User: The target is a 2Fe-2S ferredoxin-type domain-containing protein.

Target sequence: MFRIEIDNINGKTKSLYAYGDHSILIELEQQNILINHSCRQGHCGSCILQLLSGDVIHQDSIIHLSQGEILACRATPVTDIKIASRN

Starting minibinder sequence: SRRRREELYRAAARYIDELSRVVVEQGESEERRRMVRALRRFLELMAQVSPSRRRLVARVFEKNLRDVAAGGSEEIKRIARRIDEVIREWAAQ

Backbone model:
Amino acid sequence: MFRIEIDNINGKTKSLYAYGDHSILIELEQQNILINHSCRQGHCGSCILQLLSGDVIHQDSIIHLSQGEILACRATPVTDIKIASRN
Amino acid sequence: SRRRREELYRAAARYIDELSRVVVEQGESEERRRMVRALRRFLELMAQVSPSRRRLVARVFEKNLRDVAAGGSEEIKRIARRIDEVIREWAAQ
């Protein structure tokens, strides 16, 4: 179980605990934090966030990501993390 | 070896499934049930990670396993110890 610090994603700044039974995208949706998405397959680039601290792992094959980017729909924290909007 | 890692993976999966059944049978909290589901998901992720990330994922798995066992019944703790033994050997492969 890890802490997710949310730094101004869609106007929301808060902390939550993730059990690791869901992706980061599902955790955000459960907190009513809506991010850009059109992903139906878990491999699209519409759910990209910035990872400001910590580490994640991604499920299955993923698209190319720049340094510090994560796919919220496929990512699971492996440390406490801090995330922000892609900009 | 690859064969030994696959044997250990399957053993861990069986013990996690047993743990899932016990957690339900004993009427454990939704939090503990979520923690057990997280163990299953982490096991699946362990099968997909690169060799360089295996120790990191194993440490996370062991942390989650301790969280599941904390305050659990003796049966839960016994199953958790069996899973821990399997995962430690898997990580050493």

Expert: All structures and binding effects here are computed predictions, not measurements.

User: What do the binder mutations A38L and N64Q do to the starting design, our reference?

Expert: They bring a large predicted loss. In the reference, A38 on helix 2 rests against target G20 and D21, while N64 on helix 3 hydrogen-bonds to the target's M1 backbone. The mutant has no reliable placement. Leucine may crowd the target loop, but either mutation could be responsible.

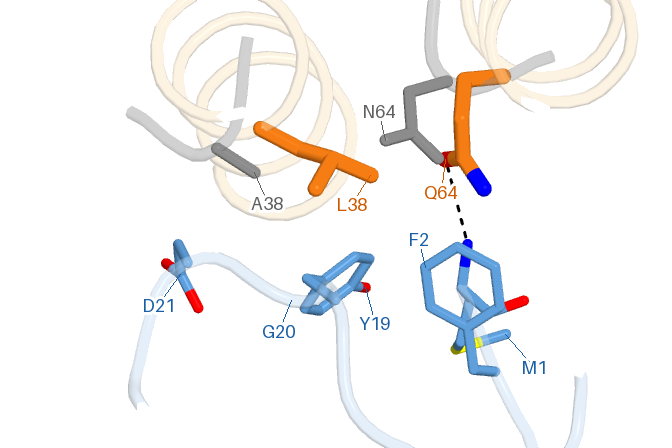
A38L and N64Q near target M1, G20 and D21, with old side chains gray, new ones orange and target residues blue. Each close-up shows one of several predicted models, with close polar atoms joined by dashes; some don't hold up in repeat predictions, and the text doesn't count them.

User: How about R41N with F42W?

Expert: The prediction is essentially unchanged, so the reference stays. On helix 2, R41 hydrogen-bonds to target T76 and the backbone of G20 and H22; the shorter asparagine keeps only the G20 bond. Tryptophan adds target V78 to phenylalanine's contact with T76, possibly compensating.

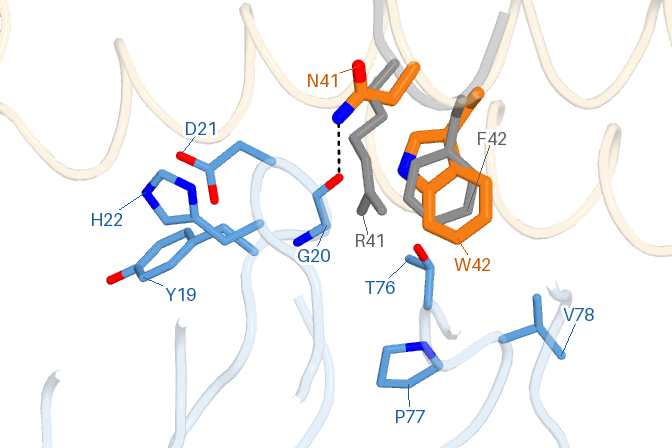
R41N and F42W with target G20, H22, T76 and V78.

User: And E31R with L45E?

Expert: A large loss is predicted, with no dependable bound arrangement. Both sit on helix 2, where E31 hydrogen-bonds to target Y19 and L45 lies against target I57, Q59 and T76. Reversing one charge or putting another on that partly nonpolar patch could each be costly.

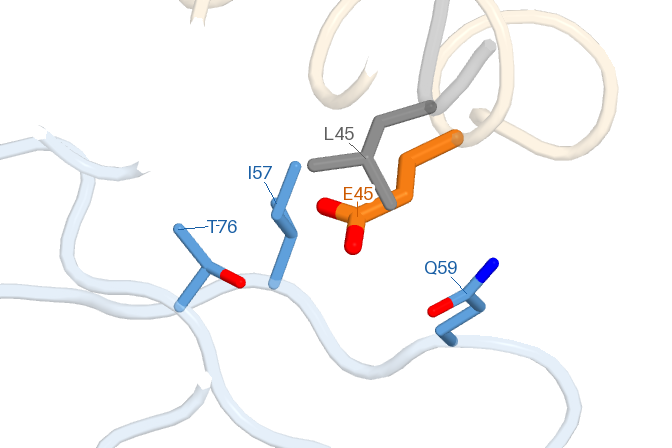
L45E beside target I57, Q59 and T76.

User: What happens with R53V and K63F?

Expert: This pair also gives a large predicted loss. On helix 3, R53 forms a salt bridge with target D55, and K63 touches target F2 and hydrogen-bonds to the M1 backbone. Neither replacement side chain can make those polar bonds, a plausible reason the mutant finds no convincing position.

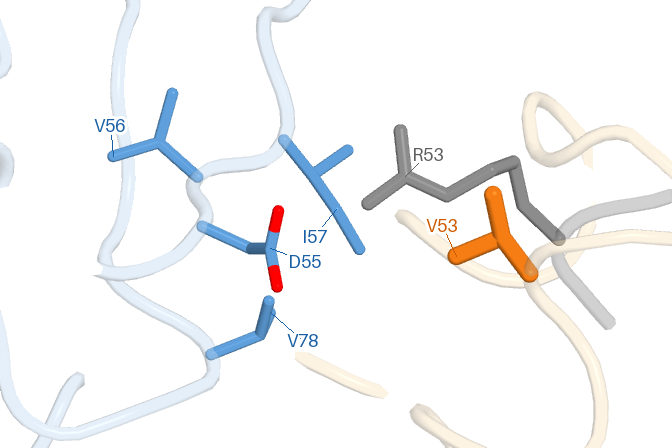
R53V near target D55 and I57.

User: What about L45I and V60A?

Expert: They yield a predicted gain and become the reference. I45 keeps leucine's target partners, I57, Q59 and T76, and A60 on helix 3 keeps valine's, F2 and V78. Elsewhere, binder L56 now meets target D55, and binder D67 hydrogen-bonds to the target's M1 backbone. The smaller alanine may let the helix settle differently, though neither mutation is isolated.

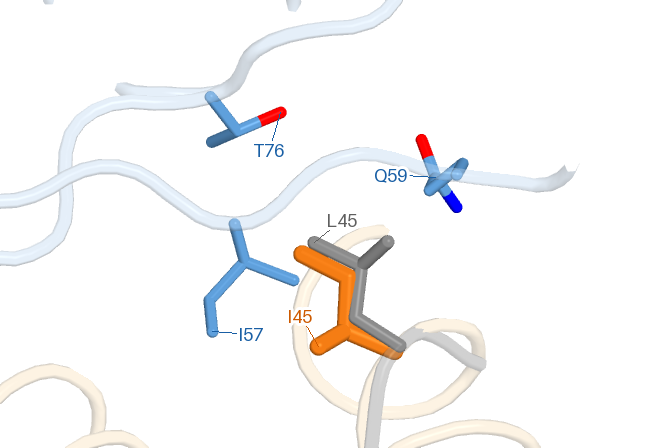
L45I against target I57, Q59 and T76.

User: How do R34M and R37Y fare?

Expert: The result is a large predicted loss. R34 on helix 2 lies against target Y19 and forms salt bridges with D21 and E27; uncharged methionine retains only Y19. Binder position 37 merely grazes target D21 with either side chain, so the missing salt bridges are the likelier cause.

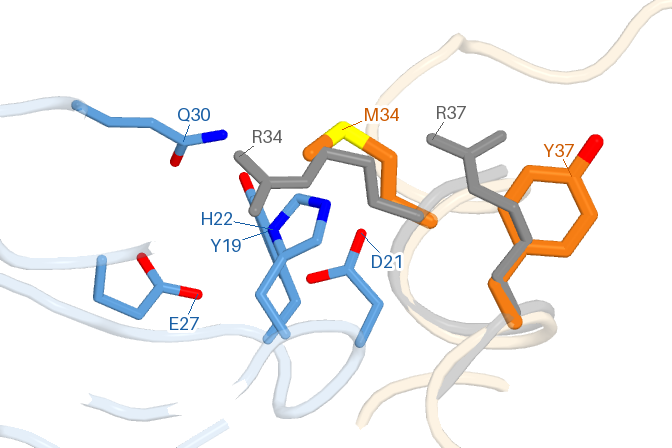
R34M and R37Y near target Y19, D21 and E27.

User: What does F42Y with V57A do?

Expert: It produces a predicted gain, and both mutations join the reference. F42 touches target V78 here, whereas tyrosine contacts F2, G20 and T76 and hydrogen-bonds to the P77 backbone. Its hydroxyl plausibly anchors the ring. On helix 3, alanine loosens position 57's contact with target I57, while binder V49 picks that residue up. Either mutation may contribute.

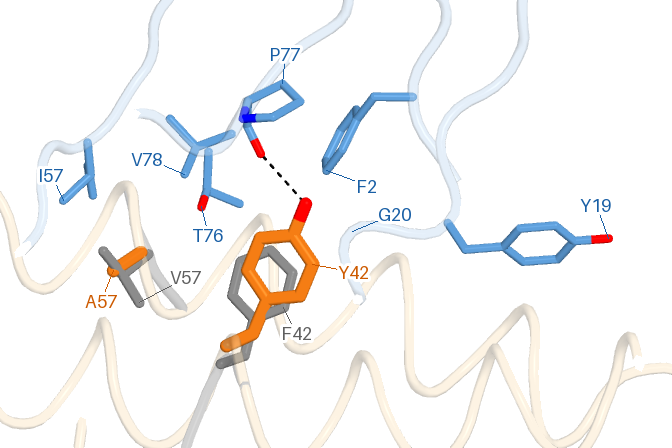
F42Y and V57A with target F2, G20, I57, T76 and P77.

User: And R37A with A38K?

Expert: A large predicted loss follows, without a trustworthy bound position. R37 only brushes target D21 in the reference, but A38 sits directly against G20 and D21. As with leucine, there may be too little room for lysine, despite the acid nearby.

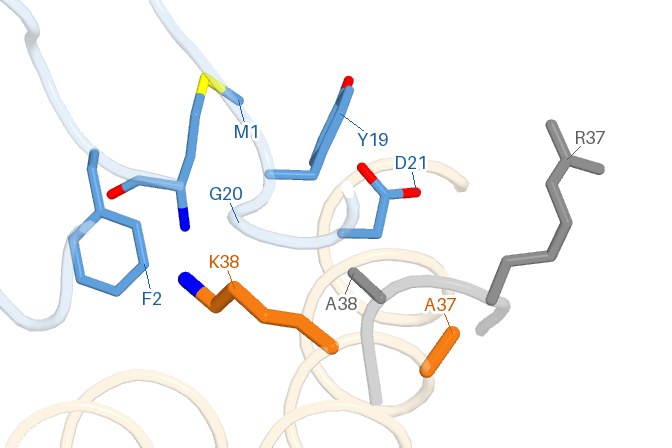
A38K and R37A near target G20 and D21.

User: What comes of A38G and E62L?

Expert: A predicted gain, making this the new reference. Glycine only skims target Y19, G20 and D21, yet binder E31 regains its hydrogen bond to Y19, and R41 its bond to the H22 backbone. Removing the methyl group may give the target loop room. Position 62 on helix 3 has no lasting target contact either way, though leucine could help indirectly.

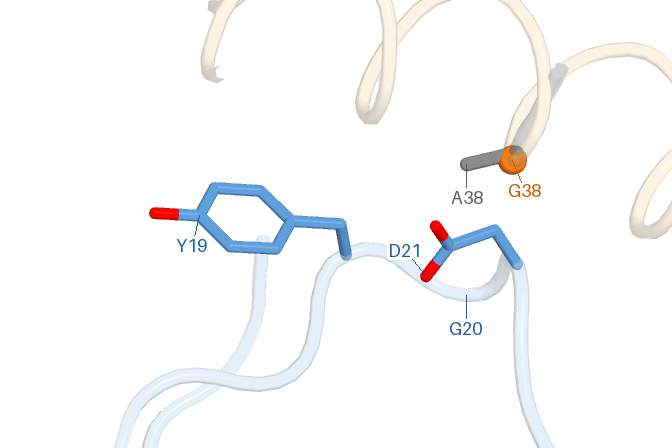
A38G facing target Y19, G20 and D21.

User: How about E44M and A57Q?

Expert: These give a predicted loss. Position 44 on helix 2 hardly reaches target Q59 with either residue. Glutamine at binder position 57 makes more contact with target I57 than alanine does. Its polar amide may suit that nonpolar neighbor poorly, but the contacts offer no clear explanation.

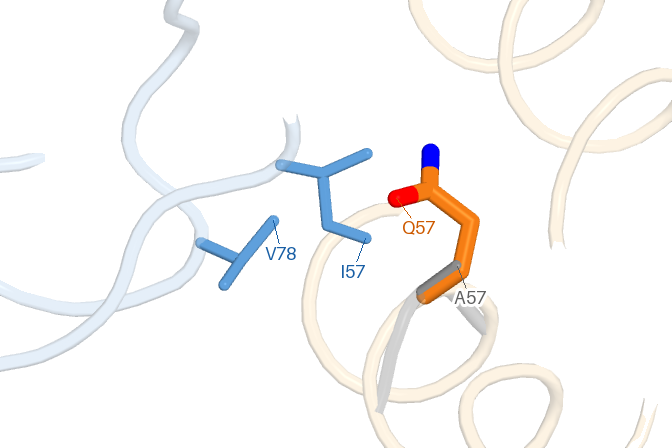
A57Q near target I57 and V78.

User: What about R34Y and N64M?

Expert: The predicted loss is large, and the binder cannot be placed reliably. Tyrosine lacks the charge R34 offers target D21 and E27, while methionine lacks the amide suited to N64's bond with the target's M1 backbone. Both could matter.

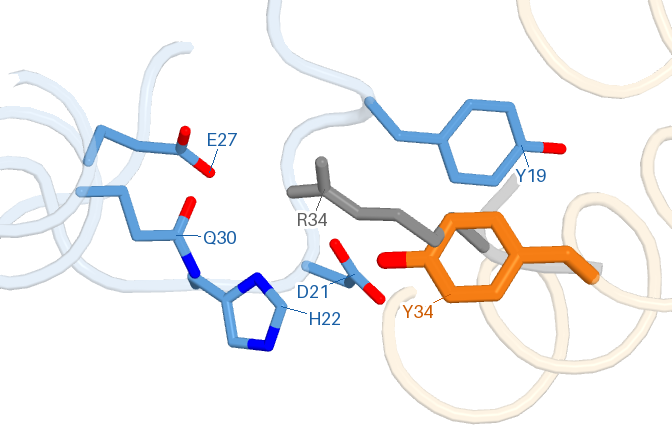
R34Y near target Y19, D21 and E27.

User: And M35L with R41N?

Expert: No real change is predicted, and neither is kept. Leucine on helix 2 preserves methionine's contacts with target M1 and Y19. N41 again holds only the target's G20 backbone, giving up H22 and T76. Two level outcomes with R41N suggest arginine's wider network is dispensable.

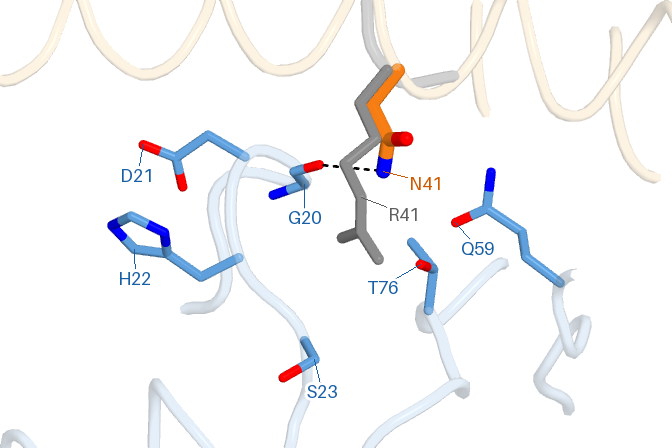
R41N beside target G20, H22 and T76.

User: What do E31P and Y42H do?

Expert: They lead to a predicted loss. P31 still touches target Y19 but loses the hydrogen bond, and proline can strain a helix. The smaller H42 only grazes target I57, T76 and V78, giving up tyrosine's close fit and its bond to the P77 backbone.

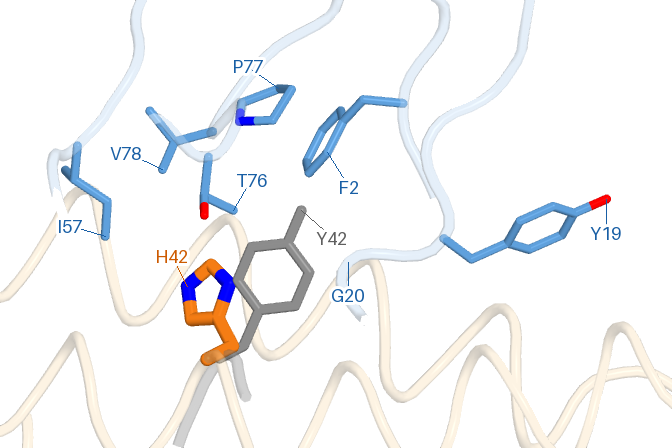
Y42H near target F2, T76, P77 and V78.

User: How does R34K with G38S turn out?

Expert: It is a large predicted loss. Lysine keeps the charge but loses both salt bridges and scarcely touches target Y19, suggesting that arginine's reach and shape matter. Serine adds a hydrogen bond to target D21, yet may displace its neighbors: binder R41 replaces R37 in pairing with D21, and E31 and M35 lose contact with target Y19 and M1, respectively.

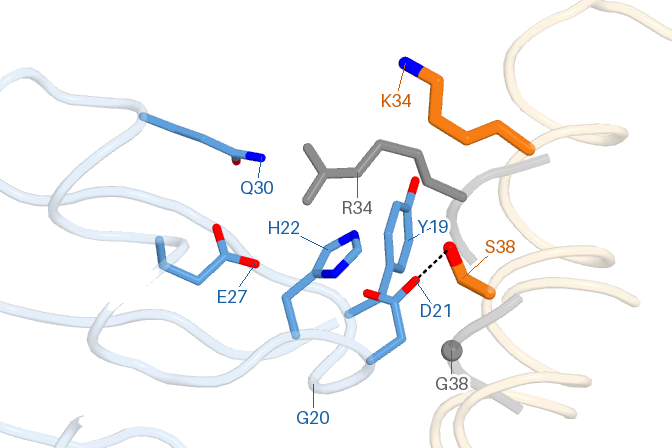
R34K and G38S with target Y19, D21 and E27.

User: What about M35V and I45K?

Expert: Here too, a large loss is predicted. The shorter V35 keeps target Y19 but loses M1. K45 leaves target I57 for Q59 and hydrogen-bonds to T76, while binder R41 trades its usual hydrogen bonds for one to the target's D21 backbone. Taken with L45E, this suggests charge suits position 45 poorly.

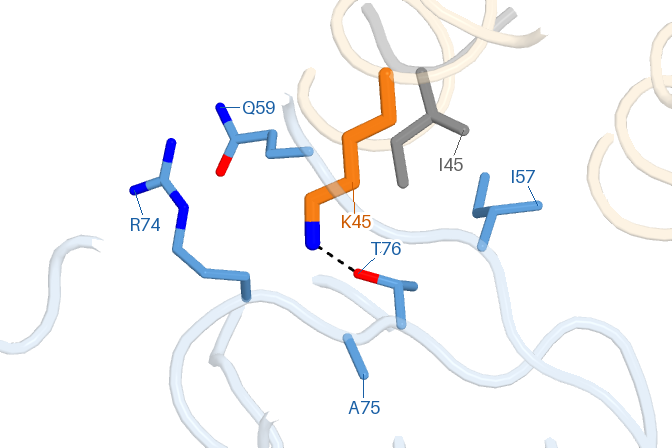
I45K near target I57, Q59 and T76.

User: And R34M with E44V?

Expert: That pair shows a predicted loss. M34 again keeps target Y19 without the salt bridges to D21 and E27, and binder M35 loses target M1. Valine, like glutamate, only brushes target Q59, so R34M is the stronger suspect.

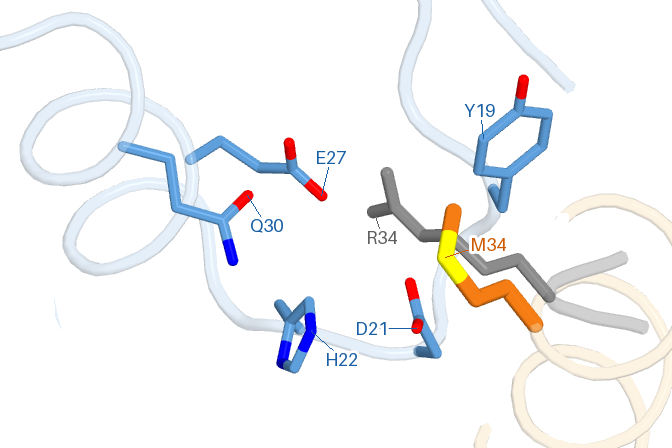
R34M near target Y19, D21 and E27.

User: What happens with R32K and W90I?

Expert: The predicted effect is neutral, so the reference stands. Neither position, on helices 2 and 4, consistently touches the target before or after. Other contacts shuffle: binder N64 gains a hydrogen bond to the target's Y19 backbone, for example, while E31 loses its bond to Y19.

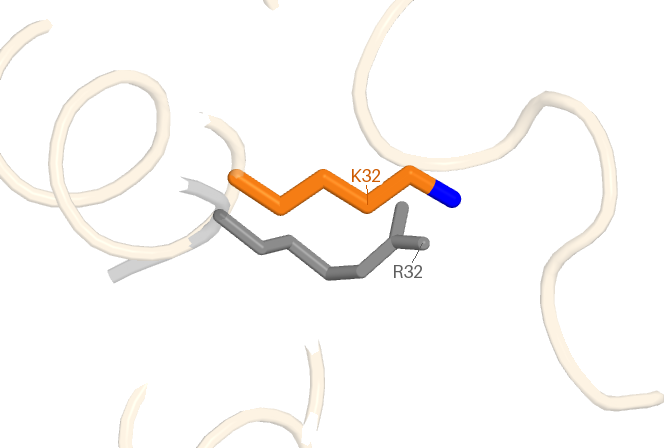
R32K, with no target residue close enough to draw.

User: How about Q48R and A57V?

Expert: The prediction stays about level, and neither is carried forward. On helix 2, R48 swaps glutamine's contact with target Q59 for a salt bridge to D60, and V57 restores contact with target I57. Binder R37, Y42 and I45 lose target D21, F2 and T76, respectively, perhaps offsetting these additions.

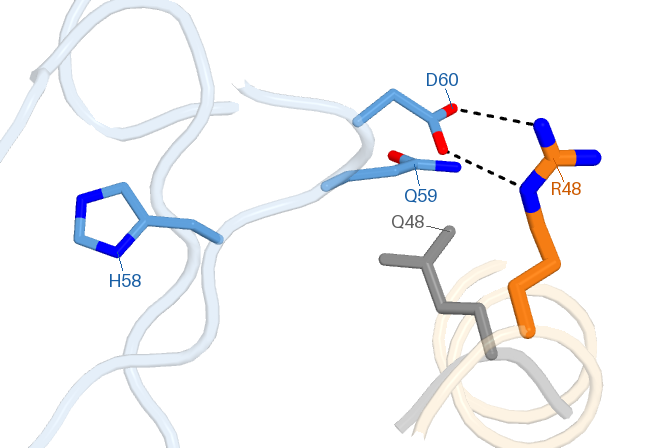
Q48R beside target Q59 and D60.

User: Which design is best overall, and what does this target want?

Expert: The best carries A38G, F42Y, L45I, V57A, V60A and E62L, a large predicted gain over the start, with a confidently modelled interface.

Final sequence: SRRRREELYRAAARYIDELSRVVVEQGESEERRRMVRGLRRYLEIMAQVSPSRRRLAARAFLKNLRDVAAGGSEEIKRIARRIDEVIREWAAQ

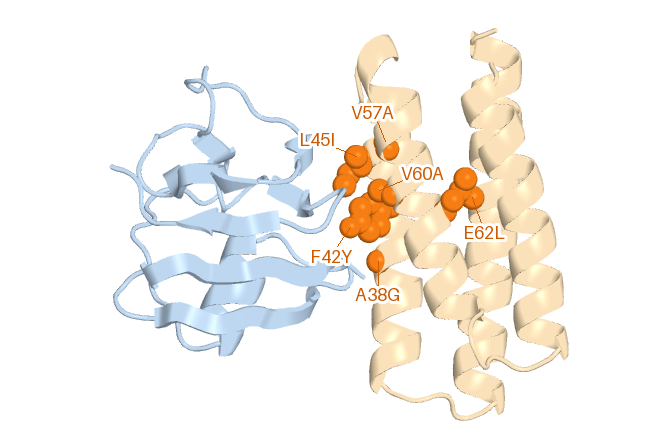
The final complex, target pale blue and binder pale orange, with side chains that differ from the start as orange spheres.

Because the mutations come in pairs, individual preferences are inferences. On binder helix 2, the predictions favor arginine at 34 to bridge target D21 and E27, glycine at 38 to leave room beside G20 and D21, tyrosine at 42 to reach the P77 backbone, and a branched nonpolar residue at 45 against I57 and T76. E31 and either methionine or leucine at 35 cover target Y19. Position 41 tolerates arginine or asparagine, both bonding to the target's G20 backbone.

On helix 3, they favor alanine at 60 against target F2 and V78, and alanine or valine at 57. Polar side chains complete the interface: R53 pairs with target D55, and K63, N64 and D67 bond to the M1 backbone.

The predictions argue against replacing R34, even with lysine, putting bulk at 38 or charge at 45, and stripping the polar groups from helix 3's contacts.